# Substitutions in a nanobody designed against a DUF1971 domain-containing protein

The target is a DUF1971 domain-containing protein from an unclassified Nitrospira.

Target sequence: MMTEERSLPDDVEPSGKTPLFTNETVPDKILNHHELQAATWGLLTVEAGTVSFFRQGDDAPLAVILPEKPFVILPEEVHYVRLSEDAKFFVTFYKRAKS

Starting nanobody, numbered sequentially along the chain: EVQLVESGGGLVQPGRSLTLSCAASGFTVEDYDMGWYRQAPGKQRELVAAINAYFIATADSVKGRFTISRDNAKNSIYLQMNSLRPEDTALYYCARERRIFHPDEDAVWGQGTQVTVSS

The two are predicted to dock like this:
Amino acid sequence: MMTEERSLPDDVEPSGKTPLFTNETVPDKILNHHELQAATWGLLTVEAGTVSFFRQGDDAPLAVILPEKPFVILPEEVHYVRLSEDAKFFVTFYKRAKS
Amino acid sequence: EVQLVESGGGLVQPGRSLTLSCAASGFTVEDYDMGWYRQAPGKQRELVAAINAYFIATADSVKGRFTISRDNAKNSIYLQMNSLRPEDTALYYCARERRIFHPDEDAVWGQGTQVTVSS
């Protein structure tokens, strides 16, 4: 039942979305180590190329994200990304619905 | 009138902690990319940590020791500096960069607060 680690909770809703990023437009802060705030999830969607997702301390990517399958970014998980030459991607942020 | 006022710097011994504060007026900190930068004598200004409504970024050189935070009610950001080392000695600046995910905005800088780590 609870074997999937990387899915959006049922009780979150969209809160914001980045522009479409490329190698020329992605902020350096995204390429360096960073983390989402508590109770904030991201859904990374690749439209072209690939994005490699790295957790802090790992030498190999946790995932290489492809256009056909968006990737869930967990709250407070320190990570960074690397882009292929032709990468285009954006992130949709989700927060828990208000009580 | 946009203003950033830093405080909390000082002279401390290695291994000690300091908390820097940046009080902002004239805009809402939650709407912007906000950051702490530092500049040591003879060196280029460097990013220490950044924060916006969705994420936090921290420079590798201070990861695990420094933590940025935001208090929306006080319209302020903070830098908790633990395990201070002599190489952390610098003038620390608060900055308002761009509105979240908007391009091409000039940064607004505070005047800076001095941190000196020495025996």

All structures and effects on binding are computed from predicted interfaces rather than measured.

## Round 1: Y54V+I56H

The predicted outcome of Y54V+I56H for engagement of the target is a large loss. In the starting binder's CDR2, Tyr54 lies against target Ser15, Thr40, Phe93 and Lys95, while Ile56 pairs its backbone with target Glu35. The variant cannot be placed reliably. Valine may be too small to replace the ring, although the histidine could also contribute. The starting design is kept.

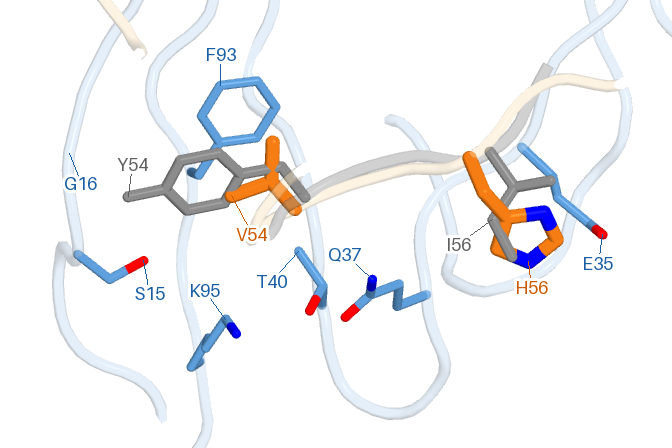
Y54V+I56H near target Ser15, Glu35, Gln37 and Phe93, with old side chains gray, new ones orange and target residues blue. Only one of the repeated predictions is pictured each time, with dashes for its possible hydrogen bonds; the text counts only contacts that most of the models share.

## Round 2: I100F+F101S

Under I100F+F101S, predicted binding is better. The aromatic ring in CDR3 moves back by one position. Binder Ile100 has no stable contact, whereas Phe100 rests on target Pro19. Binder Ser101 gives up the hold of Phe101 on target Thr18 and Phe93, and binder Phe55 now reaches Phe93. A ring may fit this largely nonpolar patch better from position 100. Both substitutions are carried forward.

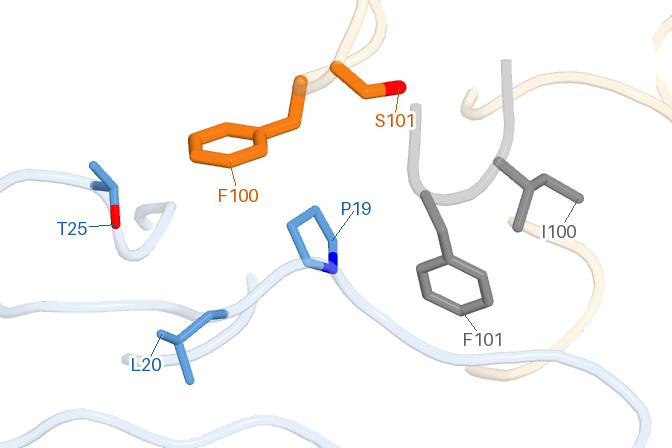
I100F+F101S near target Pro19, Leu20 and Thr25, with the old binder laid onto the new pose.

## Round 3: D33R+E97Y

The computational call on D33R+E97Y is strongly unfavorable. Binder Asp33 and Glu97 both form salt bridges with target Lys29 in the best design so far. The variant removes these acids, puts a positive charge where it could repel the lysine, and has no dependable pose. Charge mismatch is a plausible cause, and the pair is dropped.

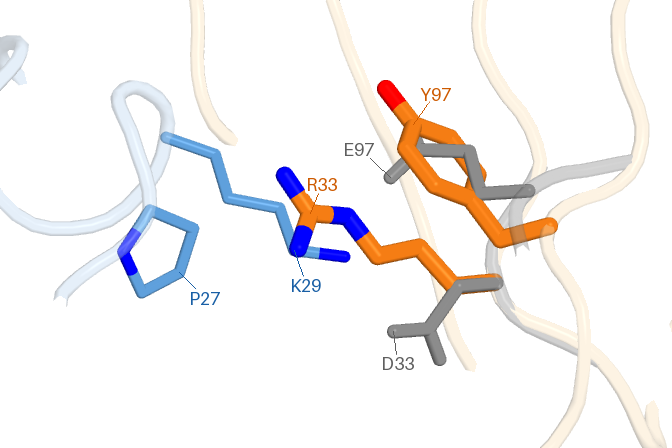
D33R+E97Y laid onto the earlier design's pose, near target Pro27 and Lys29.

## Round 4: N52D+Y54F

In brief, the prediction for N52D+Y54F is much worse. Binder Asn52 has a backbone hydrogen bond with target Gln37, and binder Tyr54 bonds to the backbone of target Ser15. The substitutions roughly preserve shape while adding a charge and removing a hydroxyl, yet no convincing complex emerges. This round cannot separate their effects, and neither is adopted here.

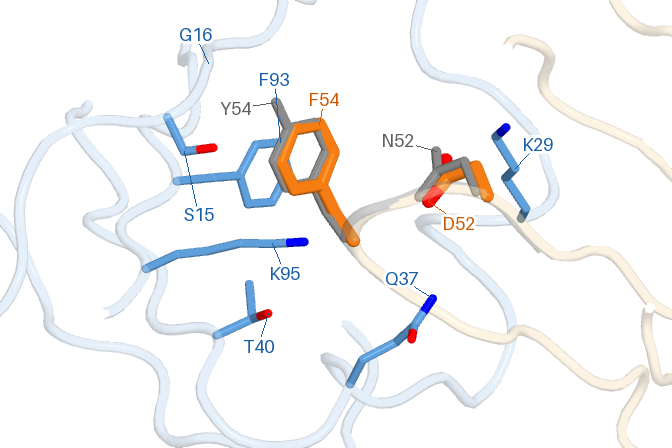
N52D+Y54F among target Ser15, Lys29, Gln37 and Phe93.

## Round 5: A57Q+T58I

The thing to know about A57Q+T58I is that it greatly weakens the modelled interaction. Binder Ala57 sits against target Lys29, and binder Thr58 pairs its backbone with target His33. The variant's placement is uncertain, but bulkier side chains could prevent the close approach that backbone pairing needs. The best design so far stands.

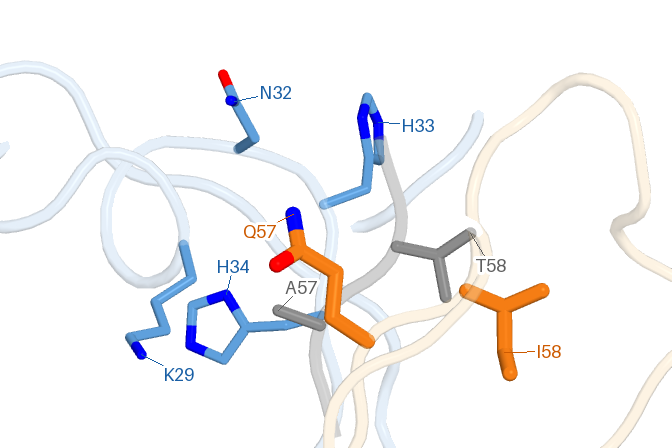
A57Q+T58I beside target Lys29, Asn32, His33 and His34.

## Round 6: Y54F+E97S

With Y54F+E97S, binding is expected to increase over the best design so far. Binder Phe54 loses the hydrogen bond to target Ser15 and the contact with Thr40, but stays against Ser15, Phe93 and Lys95 and adds Gly16. Binder Ser97 only grazes target Lys29, so the salt bridge from this position appears dispensable.

Elsewhere, binder Ser101 gains a backbone hydrogen bond with Lys29, and binder Phe100 takes over from Phe55 on target Phe93. Both substitutions are kept. Since Phe54 is accepted here, N52D becomes the likelier cause of the loss in round 4.

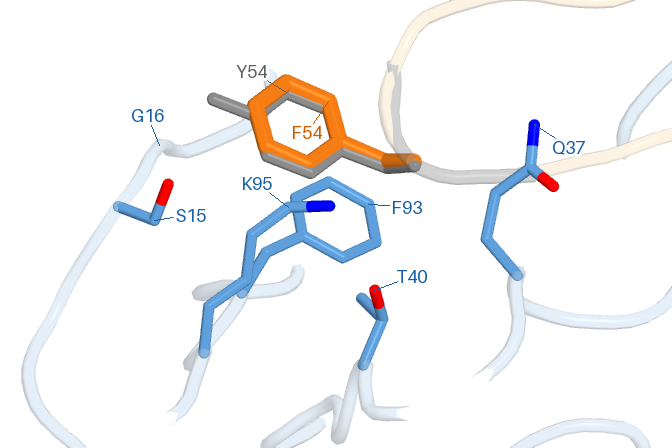
Y54F among target Ser15, Gly16, Thr40, Phe93 and Lys95.

## Round 7: N52S+A57D

The computed outcome of N52S+A57D is a large loss. Binder Ser52 preserves the backbone hydrogen bond with target Gln37, and binder Asp57 touches target Lys29 and His34 without forming a salt bridge. Meanwhile binder Leu47 and Ala50 lose Lys29, and binder Thr58 no longer pairs with target His33. A carboxylate at 57 seems to disturb its neighbors, even with a lysine close by. The pair is set aside.

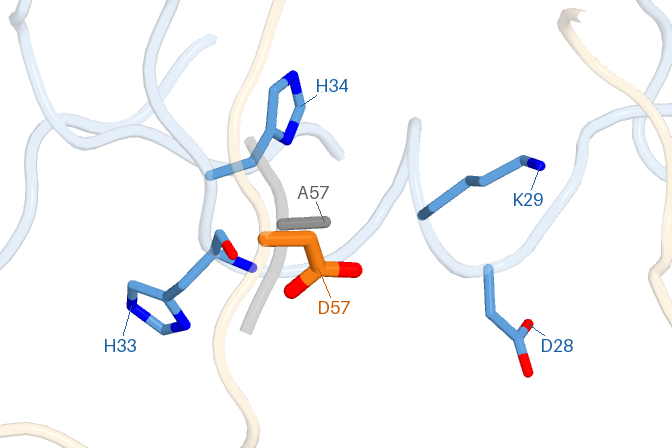
A57D beside target Asp28, Lys29, His33 and His34.

## Round 8: N52R+I56A

Under N52R+I56A, predicted binding is far worse. The original binder residues lie along target Glu35 and Gln37, and the variant finds no reliable position. A long, cationic arginine may be hard to accommodate at 52, though the simultaneous trimming of Ile56 leaves the cause open. The best design so far is unchanged.

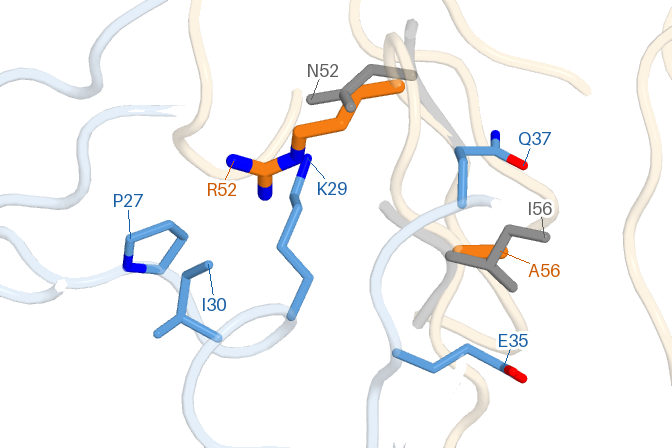
N52R+I56A laid onto the earlier design's pose, near target Lys29, Ile30, Glu35 and Gln37.

## Round 9: N52S+I56S

For N52S+I56S, the computed verdict on binding is unfavorable. The binder's new serines retain the backbone hydrogen bonds with target Gln37 and Glu35, but Ser56 lacks the isoleucine's packing against Gln37. Binder Phe55 gains a backbone hydrogen bond with Gln37, and binder Ala57 meets target His34. These mixed changes do not clearly explain the decline, and the variant is not kept.

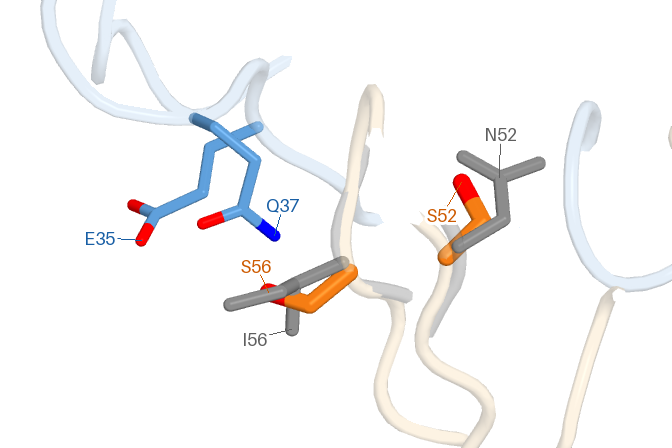
N52S+I56S alongside target Glu35 and Gln37.

## Round 10: A57E+S101E

Put simply, A57E+S101E is predicted to be much worse. Binder Glu57 still touches target Lys29, while binder Glu101 loses the serine's backbone hydrogen bond to it. Binder Ala53 gains a backbone bond with target Gln37, but the contacts of binder Leu47, Ala50 and Thr58 disappear just as in round 7. The repetition suggests that an acid fits poorly at 57. Both substitutions are dropped.

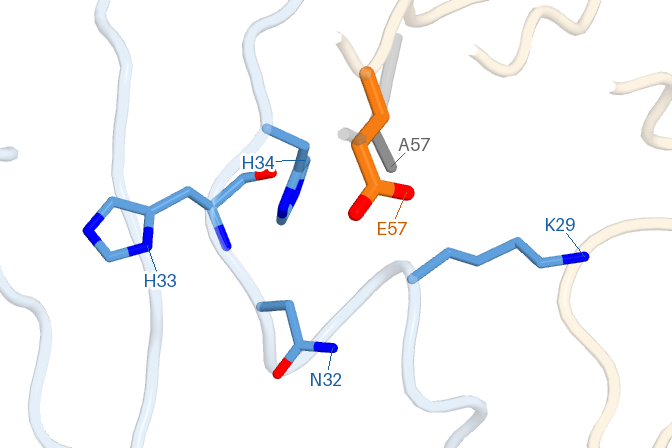
A57E beside target Lys29, Asn32, His33 and His34.

## Round 11: F55G+T58Y

The main point about F55G+T58Y is that it sharply weakens the predicted interaction. Binder Phe55 nestles against target Lys29, Ile30 and Leu36. Glycine removes that hydrophobic surface and loosens the backbone, while tyrosine adds bulk where binder Thr58 pairs with target His33. Either could explain why no trustworthy pose is found, and neither is kept.

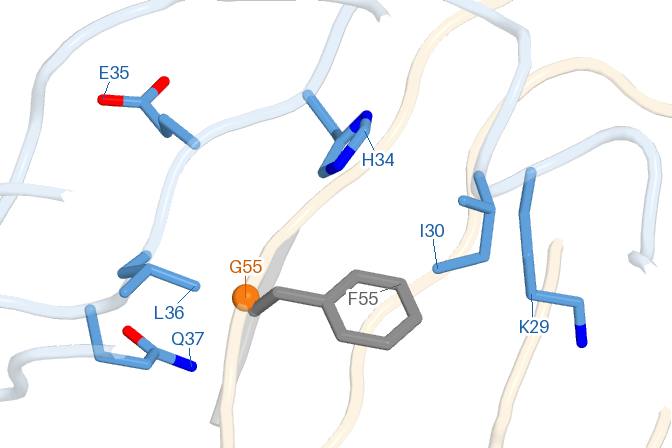
F55G laid onto the earlier design's pose, near target Lys29, Ile30, His34 and Leu36.

## Round 12: I56V+F100Y

With I56V+F100Y, binding is expected to fall far below that of the best design so far. Binder Val56 keeps its backbone pairing with target Glu35 but loses contact with Gln37. Binder Tyr100 covers target Thr18, Pro19, Phe21 and Phe93, just as Phe100 does. The contacts hardly explain so large a drop, though burying a hydroxyl on this patch may be costly. The pair is discarded.

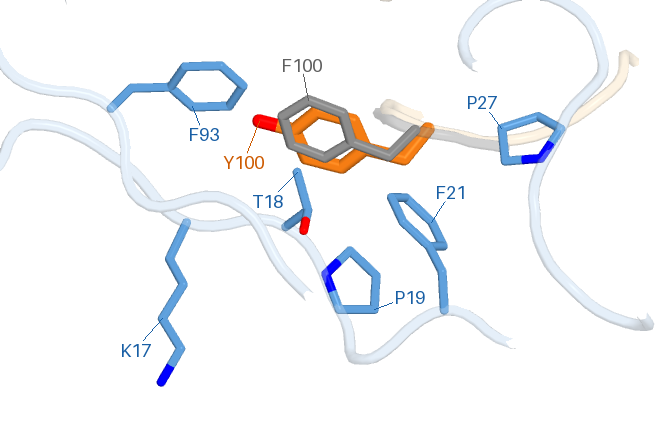
F100Y among target Thr18, Pro19, Phe21 and Phe93.

## Round 13: I56A+A57S

The predicted outcome of I56A+A57S is an improvement. Binder Ser57 stays against target Lys29 and adds hydrogen bonds to the backbones of Lys29 and His33. Its hydroxyl is probably small enough to fit where glutamine and the acids do not.

Binder Ala56 loses contact with target Gln37 but still pairs with Glu35, an interaction that needs no large side chain. Binder Asn52 also loses its backbone bond to Gln37. The substitutions share the credit and go forward together, and the tolerance of Ala56 points toward N52R as the problem in round 8.

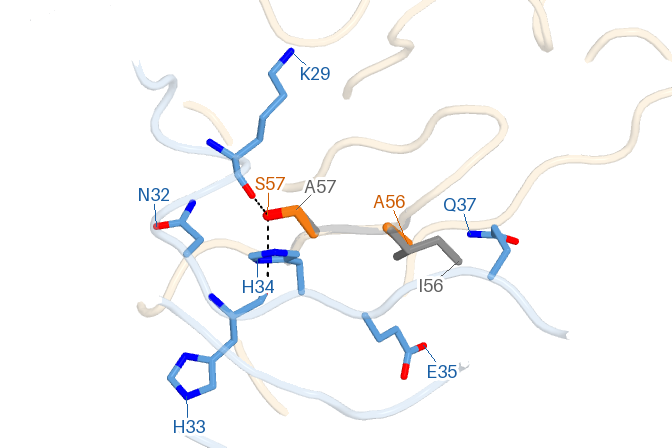
I56A+A57S along target Lys29, His33, Glu35 and Gln37.

## Round 14: F54Y+S97E

Under F54Y+S97E, modelled binding is far worse. Reversing round 6 returns a hydroxyl to the ring beside target Ser15 and an acid to the position near target Lys29, and the binder no longer settles into a clear pose. The direction agrees with round 6, but the size is unexplained, since earlier designs form a complex with both residues. Binder Phe54 and Ser97 stay.

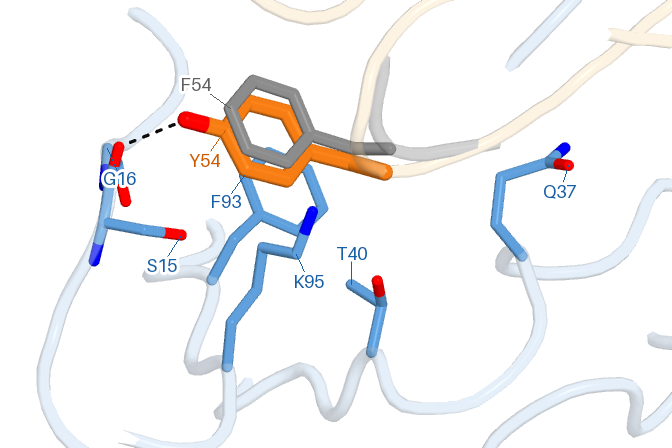
F54Y among target Ser15, Gly16, Phe93 and Lys95.

## Round 15: A50Y+F54Q

The computational call on A50Y+F54Q is strongly unfavorable. Binder Ala50 lies against target Lys29, where a tyrosine may lack room. Glutamine replaces the flat face that binder Phe54 presents to target Gly16 and Phe93 with a flexible polar chain. Without a dependable pose, both explanations remain inferences. The variant is not adopted.

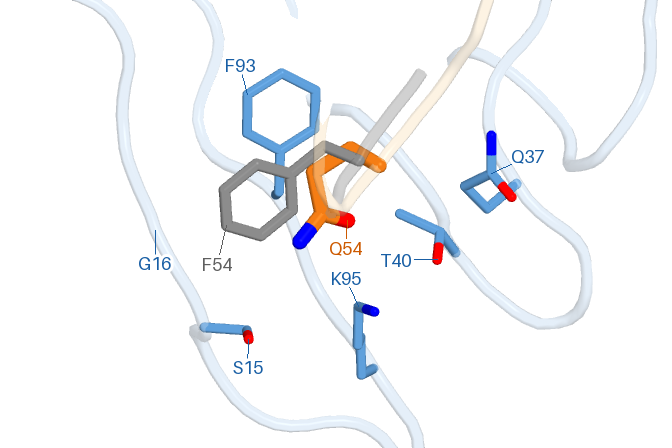
F54Q laid onto the earlier design's pose, near target Ser15, Gly16, Phe93 and Lys95.

## Round 16: F55D+S97T

In short, the prediction for F55D+S97T is much worse. Binder Phe55 contacts target Lys29, Ile30, His34 and Leu36, and the variant yields no credible complex. Placing a carboxylate against aliphatic side chains seems a likelier cause than adding a methyl group at binder position 97, which scarcely reaches the target. Neither substitution goes forward.

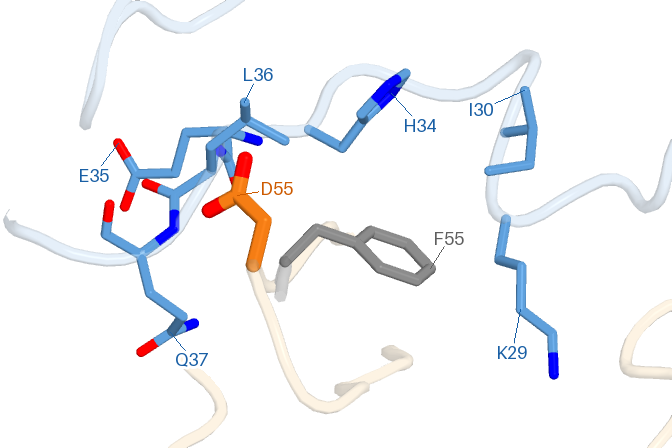
F55D laid onto the earlier design's pose, near target Lys29, Ile30, His34 and Leu36.

## Round 17: N52Y+F100Y

What matters about N52Y+F100Y is that it greatly weakens the computed interaction. Binder Asn52 now only brushes target Gln37, so the bulk of tyrosine may matter more than any lost contact. Binder Tyr100 again adds a hydroxyl to the ring serving target Pro19 and Phe21. The pose is unresolved, and the best design so far is retained.

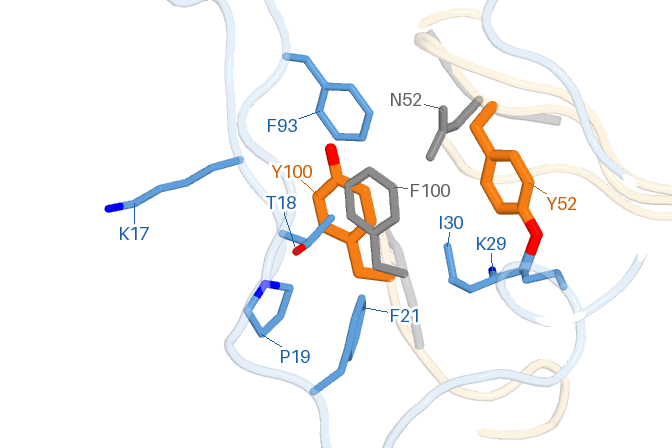
N52Y+F100Y near target Pro19, Phe21, Lys29, Ile30 and Phe93.

## Round 18: D33G+F55H

With D33G+F55H, binding is expected to decrease steeply from the best design so far. Glycine removes the salt bridge between binder Asp33 and target Lys29, and histidine offers target Ile30 and Leu36 a smaller, more polar ring than binder Phe55. Either change could account for the lack of a reliable placement. The pair is dropped.

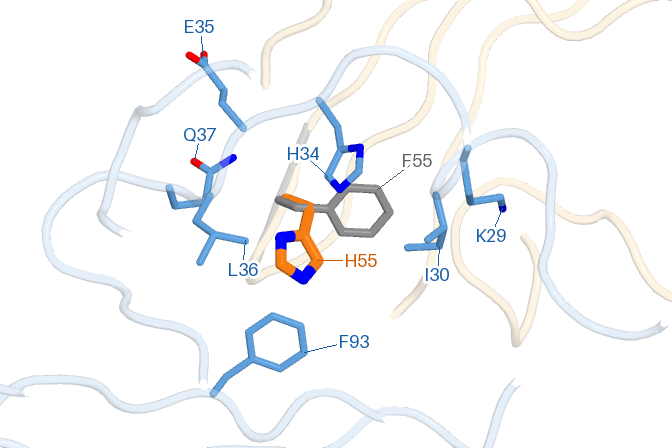
F55H laid onto the earlier design's pose, near target Lys29, Ile30, Leu36 and Phe93.

## The final design: Y54F+I56A+A57S+E97S+I100F+F101S

The best design overall combines rounds 2, 6 and 13. Its predicted binding is far better than that of the start, and its interface is modelled with moderate confidence.

Final sequence: EVQLVESGGGLVQPGRSLTLSCAASGFTVEDYDMGWYRQAPGKQRELVAAINAFFASTADSVKGRFTISRDNAKNSIYLQMNSLRPEDTALYYCARSRRFSHPDEDAVWGQGTQVTVSS

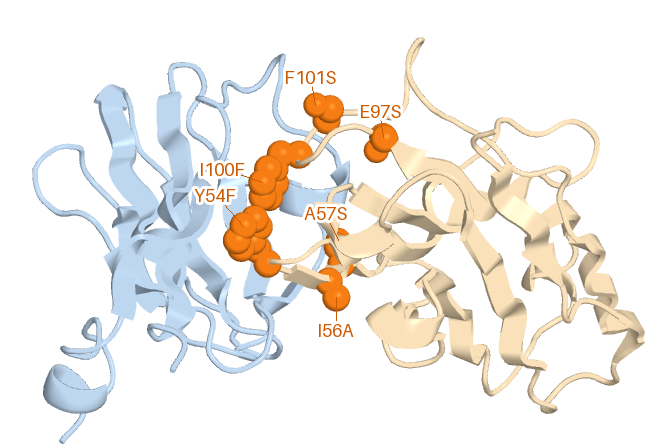
The whole final complex, with the target pale blue, the binder pale orange and side chains that differ from the start as orange spheres.

## What this target wants from a binder

The predictions favor phenylalanine at binder positions 54, 55 and 100. Phe54 covers target Ser15, Gly16, Phe93 and Lys95; Phe55 meets target Lys29, Ile30, His34 and Leu36; and Phe100 lies on target Thr18, Pro19, Phe21 and Phe93. Variants with smaller or more polar residues here, even tyrosine, fare worse, although substitutions always come in pairs and individual effects are inferred.

They also favor a CDR2 whose backbone at 54, 56 and 58 pairs with target Gln37, Glu35 and His33. Alanine suffices at binder position 56 when serine at 57 bonds to the target backbone. Glutamine or an acid at 57 and bulky residues at 58 are best avoided, and every variant that replaces binder Asn52 loses ground.

Around target Lys29, the favored binder keeps the Asp33 salt bridge, nonpolar contact from Leu47 and a small Ala50, and serines at 97 and 101. Variants that add acids at 57, 97 or 101 are all predicted to bind much less well, so a close fit around this lysine appears to matter more than extra negative charge.